# Substitutions in a minibinder against a SnoaL-like domain protein

The starting design was a 70-residue minibinder that laid three strands, a loop and a helix against the strands of its target, a SnoaL-like domain-containing protein from Actinomycetes.

Target sequence: MTQTTEAVVDRYITLVDRAVHEPETLRELGSVFAQEATVQFGEMPPVTGMAGITEFYRRFYSDMADSKHVWTTTVLDDGTIEVRFIAAWRTPDGQLGSQGGIEHVTVDADGLIRELRVLSLESEGA

Starting design: MKNYKVKVVEAPQRFPDGEVRIVKAHSFKDEETGDELIIGQLVIVVKKDGKEKQYDLLKDFDDIIDEFLR

A model of the two together, with the target as the first chain:
Amino acid sequence: MTQTTEAVVDRYITLVDRAVHEPETLRELGSVFAQEATVQFGEMPPVTGMAGITEFYRRFYSDMADSKHVWTTTVLDDGTIEVRFIAAWRTPDGQLGSQGGIEHVTVDADGLIRELRVLSLESEGA
Amino acid sequence: MKNYKVKVVEAPQRFPDGEVRIVKAHSFKDEETGDELIIGQLVIVVKKDGKEKQYDLLKDFDDIIDEFLR
């Protein structure tokens, strides 16, 4: 079985969906991110380095009772991984939220995420 | 390799007050097969293999997504 360049994205999304229910899973983010990776969601300030990234995801998911992604990936001509996704979540008070979007992910020579940028589309629900 | 498209669609949903409203929802669709997952404000609709089933927000997302992707 050949591990594709985009397989790290599948592992990343699976990890963060699990982390909503099992916050200890965020300790595994070093298995998908390079140590000096950068994450940027929309117009929020970028976050660099694993300590900051782990805290960012902990805070981001702390207000969700459930979360799940459905996604597909394409490797662009320059090697960037483009992710088209819908994220669905349930709030603690029982509302369904969703967001469709695009992520652009680059990887380093070891196949770990070096940069992840979420380019938001529209958020629907709640 | 499947080529899903993600787009915003307009779909009817029944709200708790009993009214049906057209709302914006997200569609994840394999255009070759017509298989489609629609995520609205109150429900998720799975269209697959010529069948359609609706789930409300109380249903486990993993089961819904697994059924669609199977």

Binder V6, H26, F28 and I39 gathered around target I86, while binder L57 and F61 met target L96. Salt bridges joined binder K24 to target E122 and binder D62 to target K68.

All structures and binding effects described here were computed, and none was measured. Each variant was made from, and compared with, the best design so far, called the parent sequence.

## 1. Positions 26 and 58

With H to Y at position 26 and L to S at position 58, predicted affinity rose sharply. Y26 kept the histidine's packing against target I86 and S98 to G100 and reached target L121, but lost its hydrogen bonds and its contacts with target S123 and E124. L58 had only grazed target R90, and S58 made no lasting contact. Binder I39 and I44 newly met target L96. Better hydrophobic packing may explain the gain, although neither substitution was tested alone. Both were carried forward.

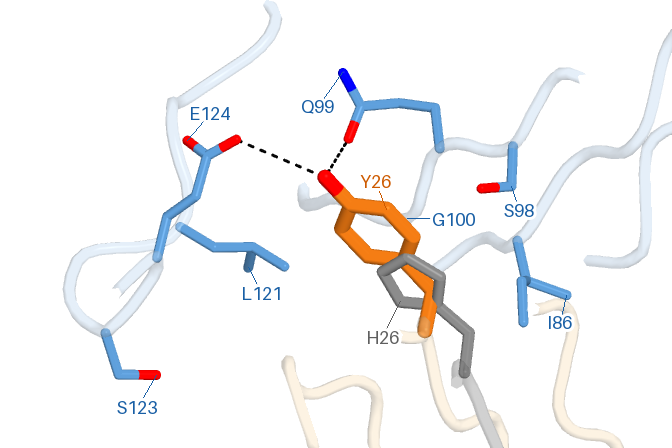
H to Y at position 26 near target I86, S98 and L121, with the old side chain gray, the new one orange and target residues blue. Throughout, dashed lines are the polar contacts of just the one model drawn; the text follows the consensus of the predictions, so the two can differ.

## 2. Position 6

The variant with V to W at position 6 was predicted to bind far more weakly than the parent sequence. Tryptophan retained valine's contacts with target R84, F85 and G100, adding target I86 and a hydrogen bond to the target F85 backbone. However, binder N3 and Y4 lost their hydrogen bonds to target R84, and Y4 left target T72. The bulky ring probably displaced that end of the binder. Valine was retained.

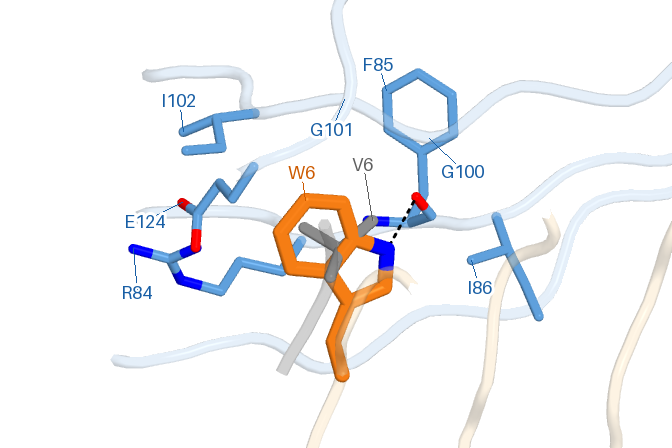
V to W at position 6 beside target R84, F85 and I86.

## 3. Position 8

Given V to I at position 8, the variant was expected to bind about as well as the parent sequence. Valine had touched target L121 and S123, whereas isoleucine touched only L121. The extra methyl group apparently offered little, and the variant was set aside.

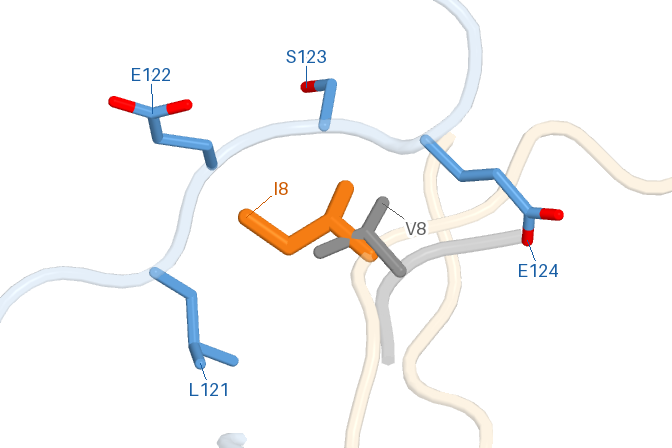
V to I at position 8 beside target L121 to E124.

## 4. Positions 26, 28, 39 and 42

With Y to L at position 26, F to Y at position 28, I to K at position 39 and L to Y at position 42, predicted affinity fell steeply. The variant could not be placed reliably on the target. Binder Y26, F28 and I39 had all contacted target I86, so removing a ring and adding a charge may have disrupted this hydrophobic cluster. None of the substitutions was kept.

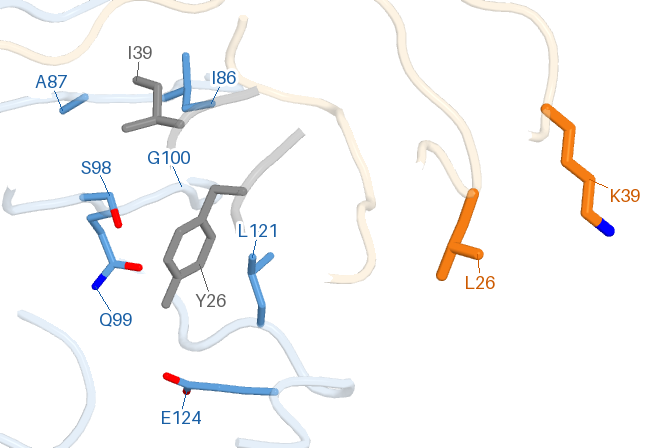
I to K at position 39 and Y to L at position 26, overlaid on the parent's pose near target I86 and S98.

## 5. Position 62

The variant with D to P at position 62 was predicted to bind more strongly than the parent sequence. Proline gave up aspartate's salt bridge to target K68 and packed against that lysine instead, while binder D66 took over the bridge. Binder F61 gained target S67 and K68, although the hydrogen bonds to target R84 and the contact of binder Y26 with target L121 were lost. Proline often suits the beginning of a helix and may have seated this one better. It was carried forward.

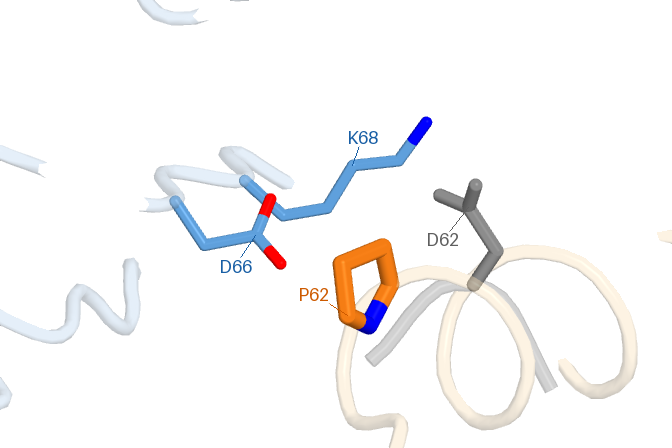
D to P at position 62 beside target D66 and K68.

## 6. Positions 3 and 42

Given N to K at position 3 and L to V at position 42, binding was expected to roughly equal that of the parent sequence. Neither loop position held a persistent target contact before or after. New backbone hydrogen bonds from binder S58 and K59 to target R90 brought no evident benefit, and the parent sequence stood.

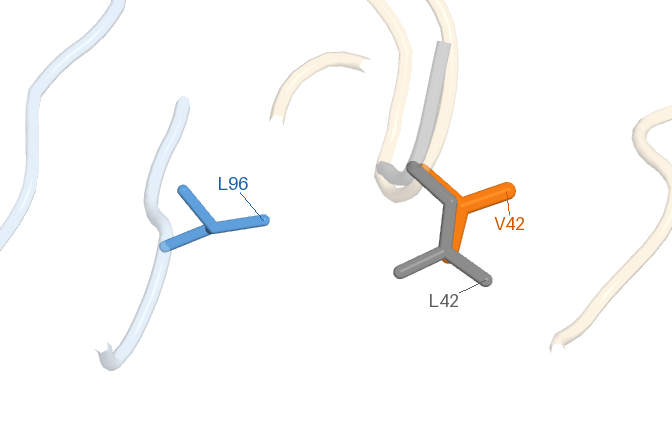
L to V at position 42 near target L96.

## 7. Positions 27 and 58

With S to Y at position 27 and S to Y at position 58, computed affinity dropped greatly. S27 had lightly brushed target I86, and S58 target R90 and L96. One or both sites may have lacked room for a ring, but no dependable complex emerged to show this. Both serines stayed.

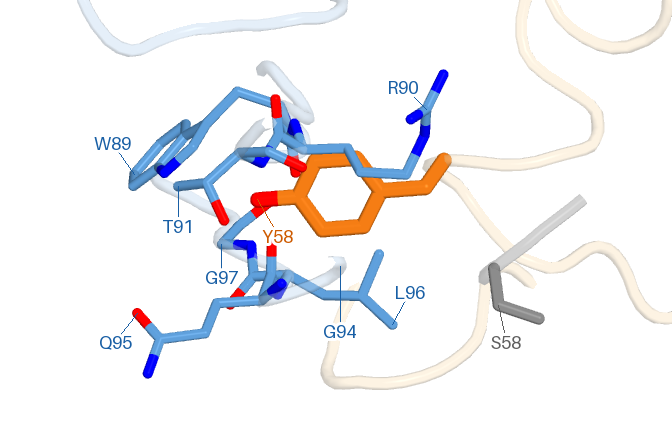
S to Y at position 58, overlaid on the parent's pose near target R90 and L96.

## 8. Positions 57 and 61

The variant with L to I at position 57 and F to Q at position 61 was modelled as binding much more weakly than the parent sequence. Isoleucine preserved leucine's contact with target L96. F61 had spanned target D66 to K68 and A88 to R90, whereas glutamine reached only target A88. Loss of this broad aromatic cover was the likelier cause, although it was not isolated. The variant was discarded.

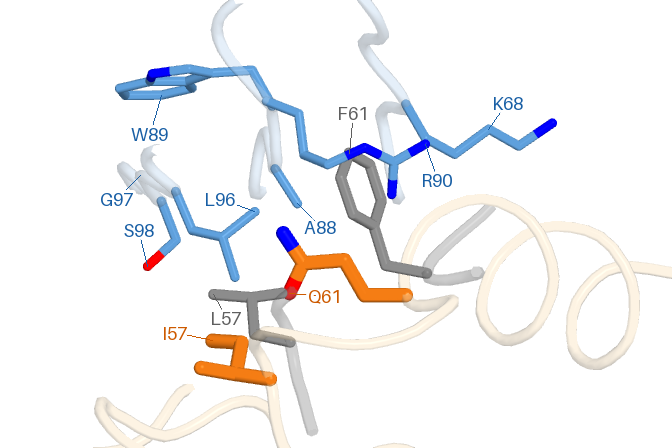
F to Q at position 61 and L to I at position 57 near target K68, A88 and L96.

## 9. Positions 3, 8, 30 and 57

Given N to K at position 3, V to I at position 8, D to A at position 30 and L to F at position 57, the variant was expected to surpass the parent sequence in binding. L57 had rested on target L96 alone, while F57 also covered target A88, G97 and S98. K3 skimmed target T73, I8 kept valine's partners, and position 30 remained off the interface. Binder Y26 gained a hydrogen bond to target Q99 and regained target L121, while binder F28 and L37 left target I86. The new ring plausibly contributed, but its effect was not separated from the others. All four were carried forward.

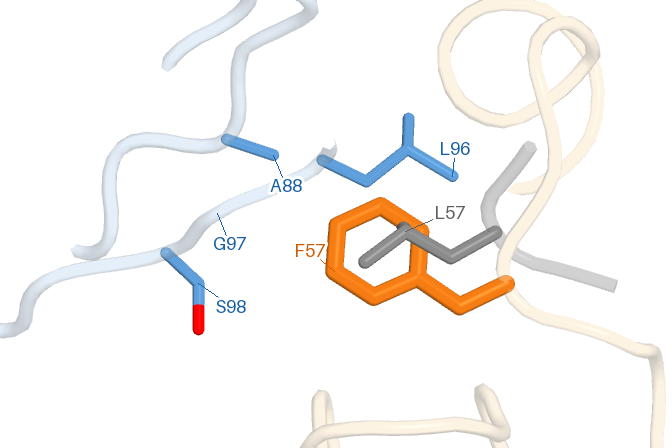
L to F at position 57 beside target A88, L96, G97 and S98.

## 10. Position 20

With V to I at position 20, predicted affinity held about steady. Neither side chain engaged the target, which probably explains why this conservative substitution mattered little. It was not adopted.

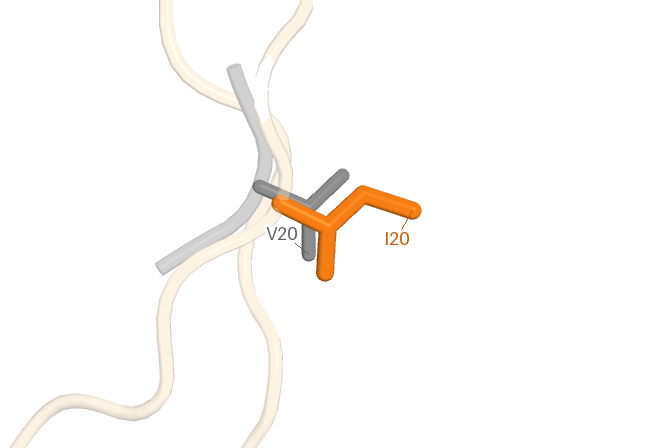
V to I at position 20, with no target residue close enough to draw.

## 11. Position 57

The variant with F to V at position 57 was predicted to bind more weakly than the parent sequence. Valine kept target L96 and gained target Q95 and a backbone hydrogen bond to target R90, but lost target A88, G97 and S98. Binder D60 also approached the like-charged target D66. The small side chain seemed unable to replace the ring's packing, and F57 remained.

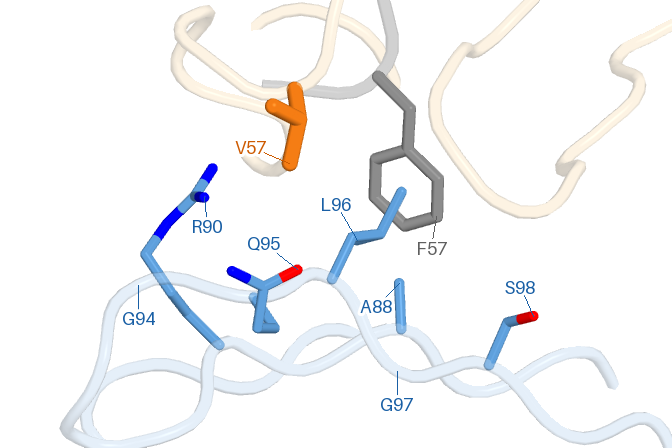
F to V at position 57 near target A88, R90 and L96.

## 12. Positions 7 and 70

Given K to E at position 7 and R to A at position 70, the variant was expected to roughly match the parent sequence in binding. Position 7 stayed in glancing contact with target L121, and position 70 had no stable partner either way. These peripheral charges appeared unimportant, and the parent sequence was unchanged.

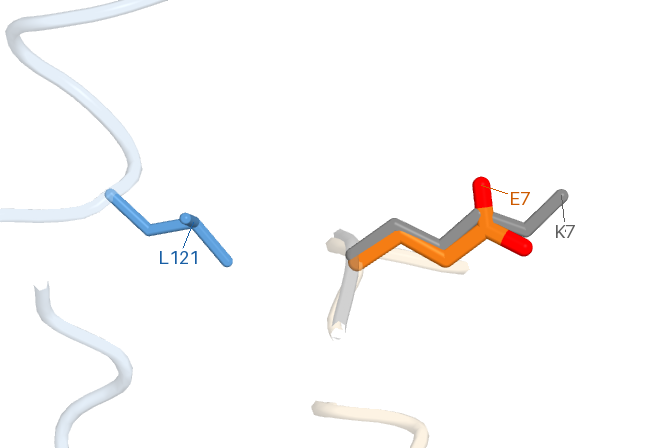
K to E at position 7 near target L121.

## 13. Positions 24 and 39

With K to L at position 24 and I to H at position 39, modelled affinity declined sharply. The variant's placement was uncertain. Leucine could not reproduce lysine's salt bridge to target E122, and histidine put a polar ring where isoleucine had met target I86. Either could have been responsible, and neither was kept.

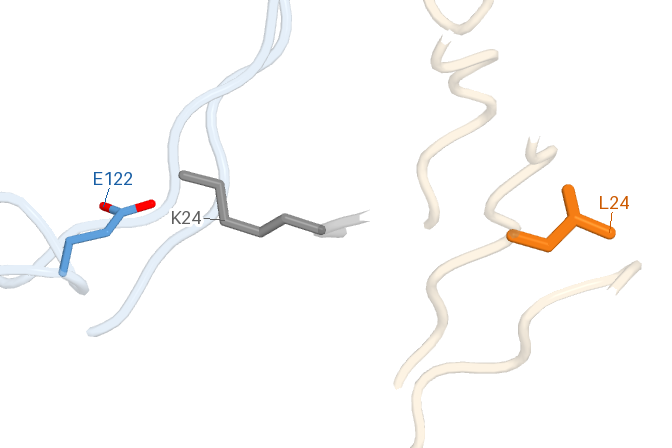
K to L at position 24, overlaid on the parent's pose near target E122.

## 14. Position 65

The variant with I to W at position 65 was predicted to bind far more weakly than the parent sequence. Isoleucine had leaned on target K68. Tryptophan added target H69, V70 and A88 and a hydrogen bond to the H69 backbone, but the salt bridge from binder D66 to target K68 disappeared. Crowding beside that lysine may have outweighed the added contacts. I65 was retained.

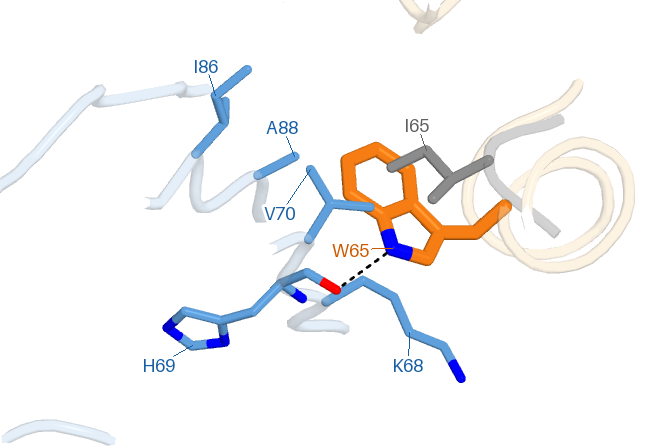
I to W at position 65 beside target K68, H69 and V70.

## 15. Positions 8 and 28

Given I to Y at position 8 and F to I at position 28, binding was expected to fall short of the parent sequence's. Y8 kept target E122 but lost target L121. I28 held target V70 and W71 and added target I86, while binder L37 left target V70. The lost hydrophobic contacts may have mattered more than the new one. The variant was dropped.

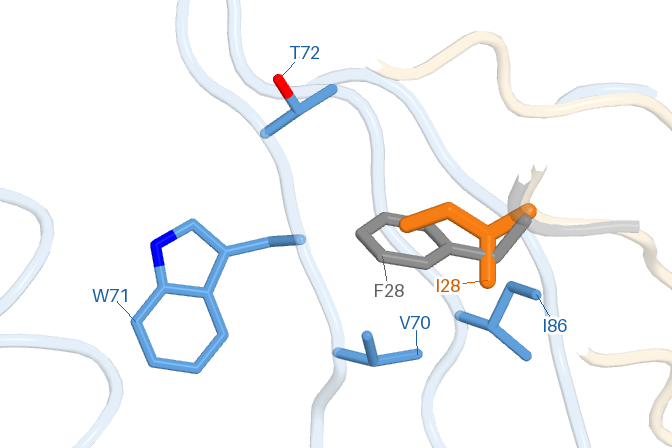
F to I at position 28 near target V70, W71 and I86.

## 16. Positions 26 and 61

With Y to F at position 26 and F to V at position 61, predicted affinity fell greatly. F26 preserved most of tyrosine's packing but lost its hydrogen bonds to target Q99 and E122. V61 made a backbone hydrogen bond to target D66, yet kept only target A88 of the ring's packing partners. Both the missing hydroxyl and the missing ring may have contributed. Neither substitution was adopted.

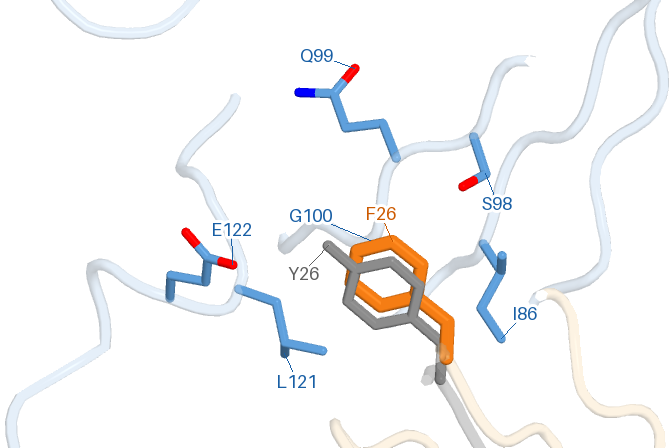
Y to F at position 26 near target I86, Q99 and E122.

## 17. Positions 37, 57, 61 and 69

The variant with L to I at position 37, F to Q at position 57, F to I at position 61 and L to F at position 69 was computed to bind more weakly than the parent sequence. I37 lost target V70, which position 69 still touched. Q57 abandoned the ring's patch and only brushed target R90, G94 and Q95. I61 covered target A88 to R90 but no longer target D66 to K68. Reduced aromatic packing was a plausible cause, and the parent sequence stood.

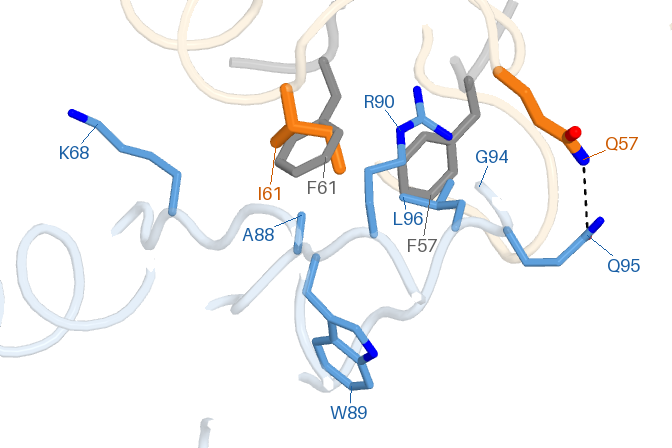
F to I at position 61 and F to Q at position 57 near target A88, R90 and L96.

## 18. Positions 3, 8, 24 and 37

Given K to R at position 3, I to M at position 8, K to M at position 24 and L to F at position 37, the variant was expected to fall far short of the parent sequence in binding. No trustworthy arrangement was found, so the cause remained unresolved. M24 lacked the charge that had paired with target E122, and F37 may have crowded target V70. The variant was not kept.

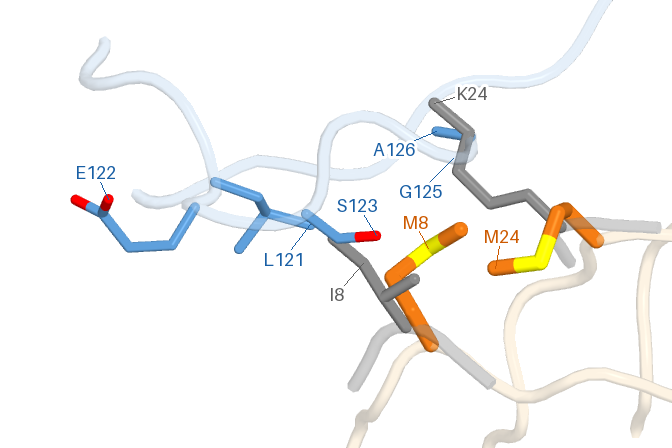
I to M at position 8 and K to M at position 24 near target L121 and E122.

## The resulting design

Variant 9 was the best overall. It had a confidently modelled interface and was predicted to bind far better than the start, from which it differed by K3, I8, Y26, A30, F57, S58 and P62.

Final sequence: MKKYKVKIVEAPQRFPDGEVRIVKAYSFKAEETGDELIIGQLVIVVKKDGKEKQYDFSKDFPDIIDEFLR

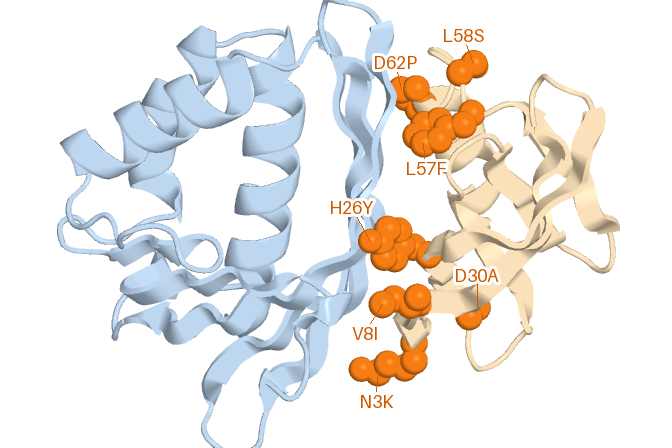
The final complex, with the target pale blue, the binder pale orange and side chains that differ from the start as orange spheres.

## What the predictions favored

The predictions favored aromatic side chains spread across the target's strands. Binder Y26 covered target I86 and S98 to G100 and hydrogen-bonded to target Q99 and E122. Binder F57 lay over target A88 and L96 to S98, and binder F61 bridged the strands bearing target K68 and W89. Of these, only position 57 was tested alone.

Around the rings, the favored binder had moderately sized aliphatic residues at positions 6, 8, 37, 39 and 65, phenylalanine at 28 and proline at 62. Opposite charges paired binder K24 with target E122 and binder D66 with target K68.

The predictions argued against tryptophan at binder position 6 or 65, where added contacts came with the loss of neighboring polar ones. On the less direct evidence of combined substitutions, they also disfavored polar residues at 39, uncharged residues at 24, tyrosines at both 27 and 58, and any loss of the ring at 61.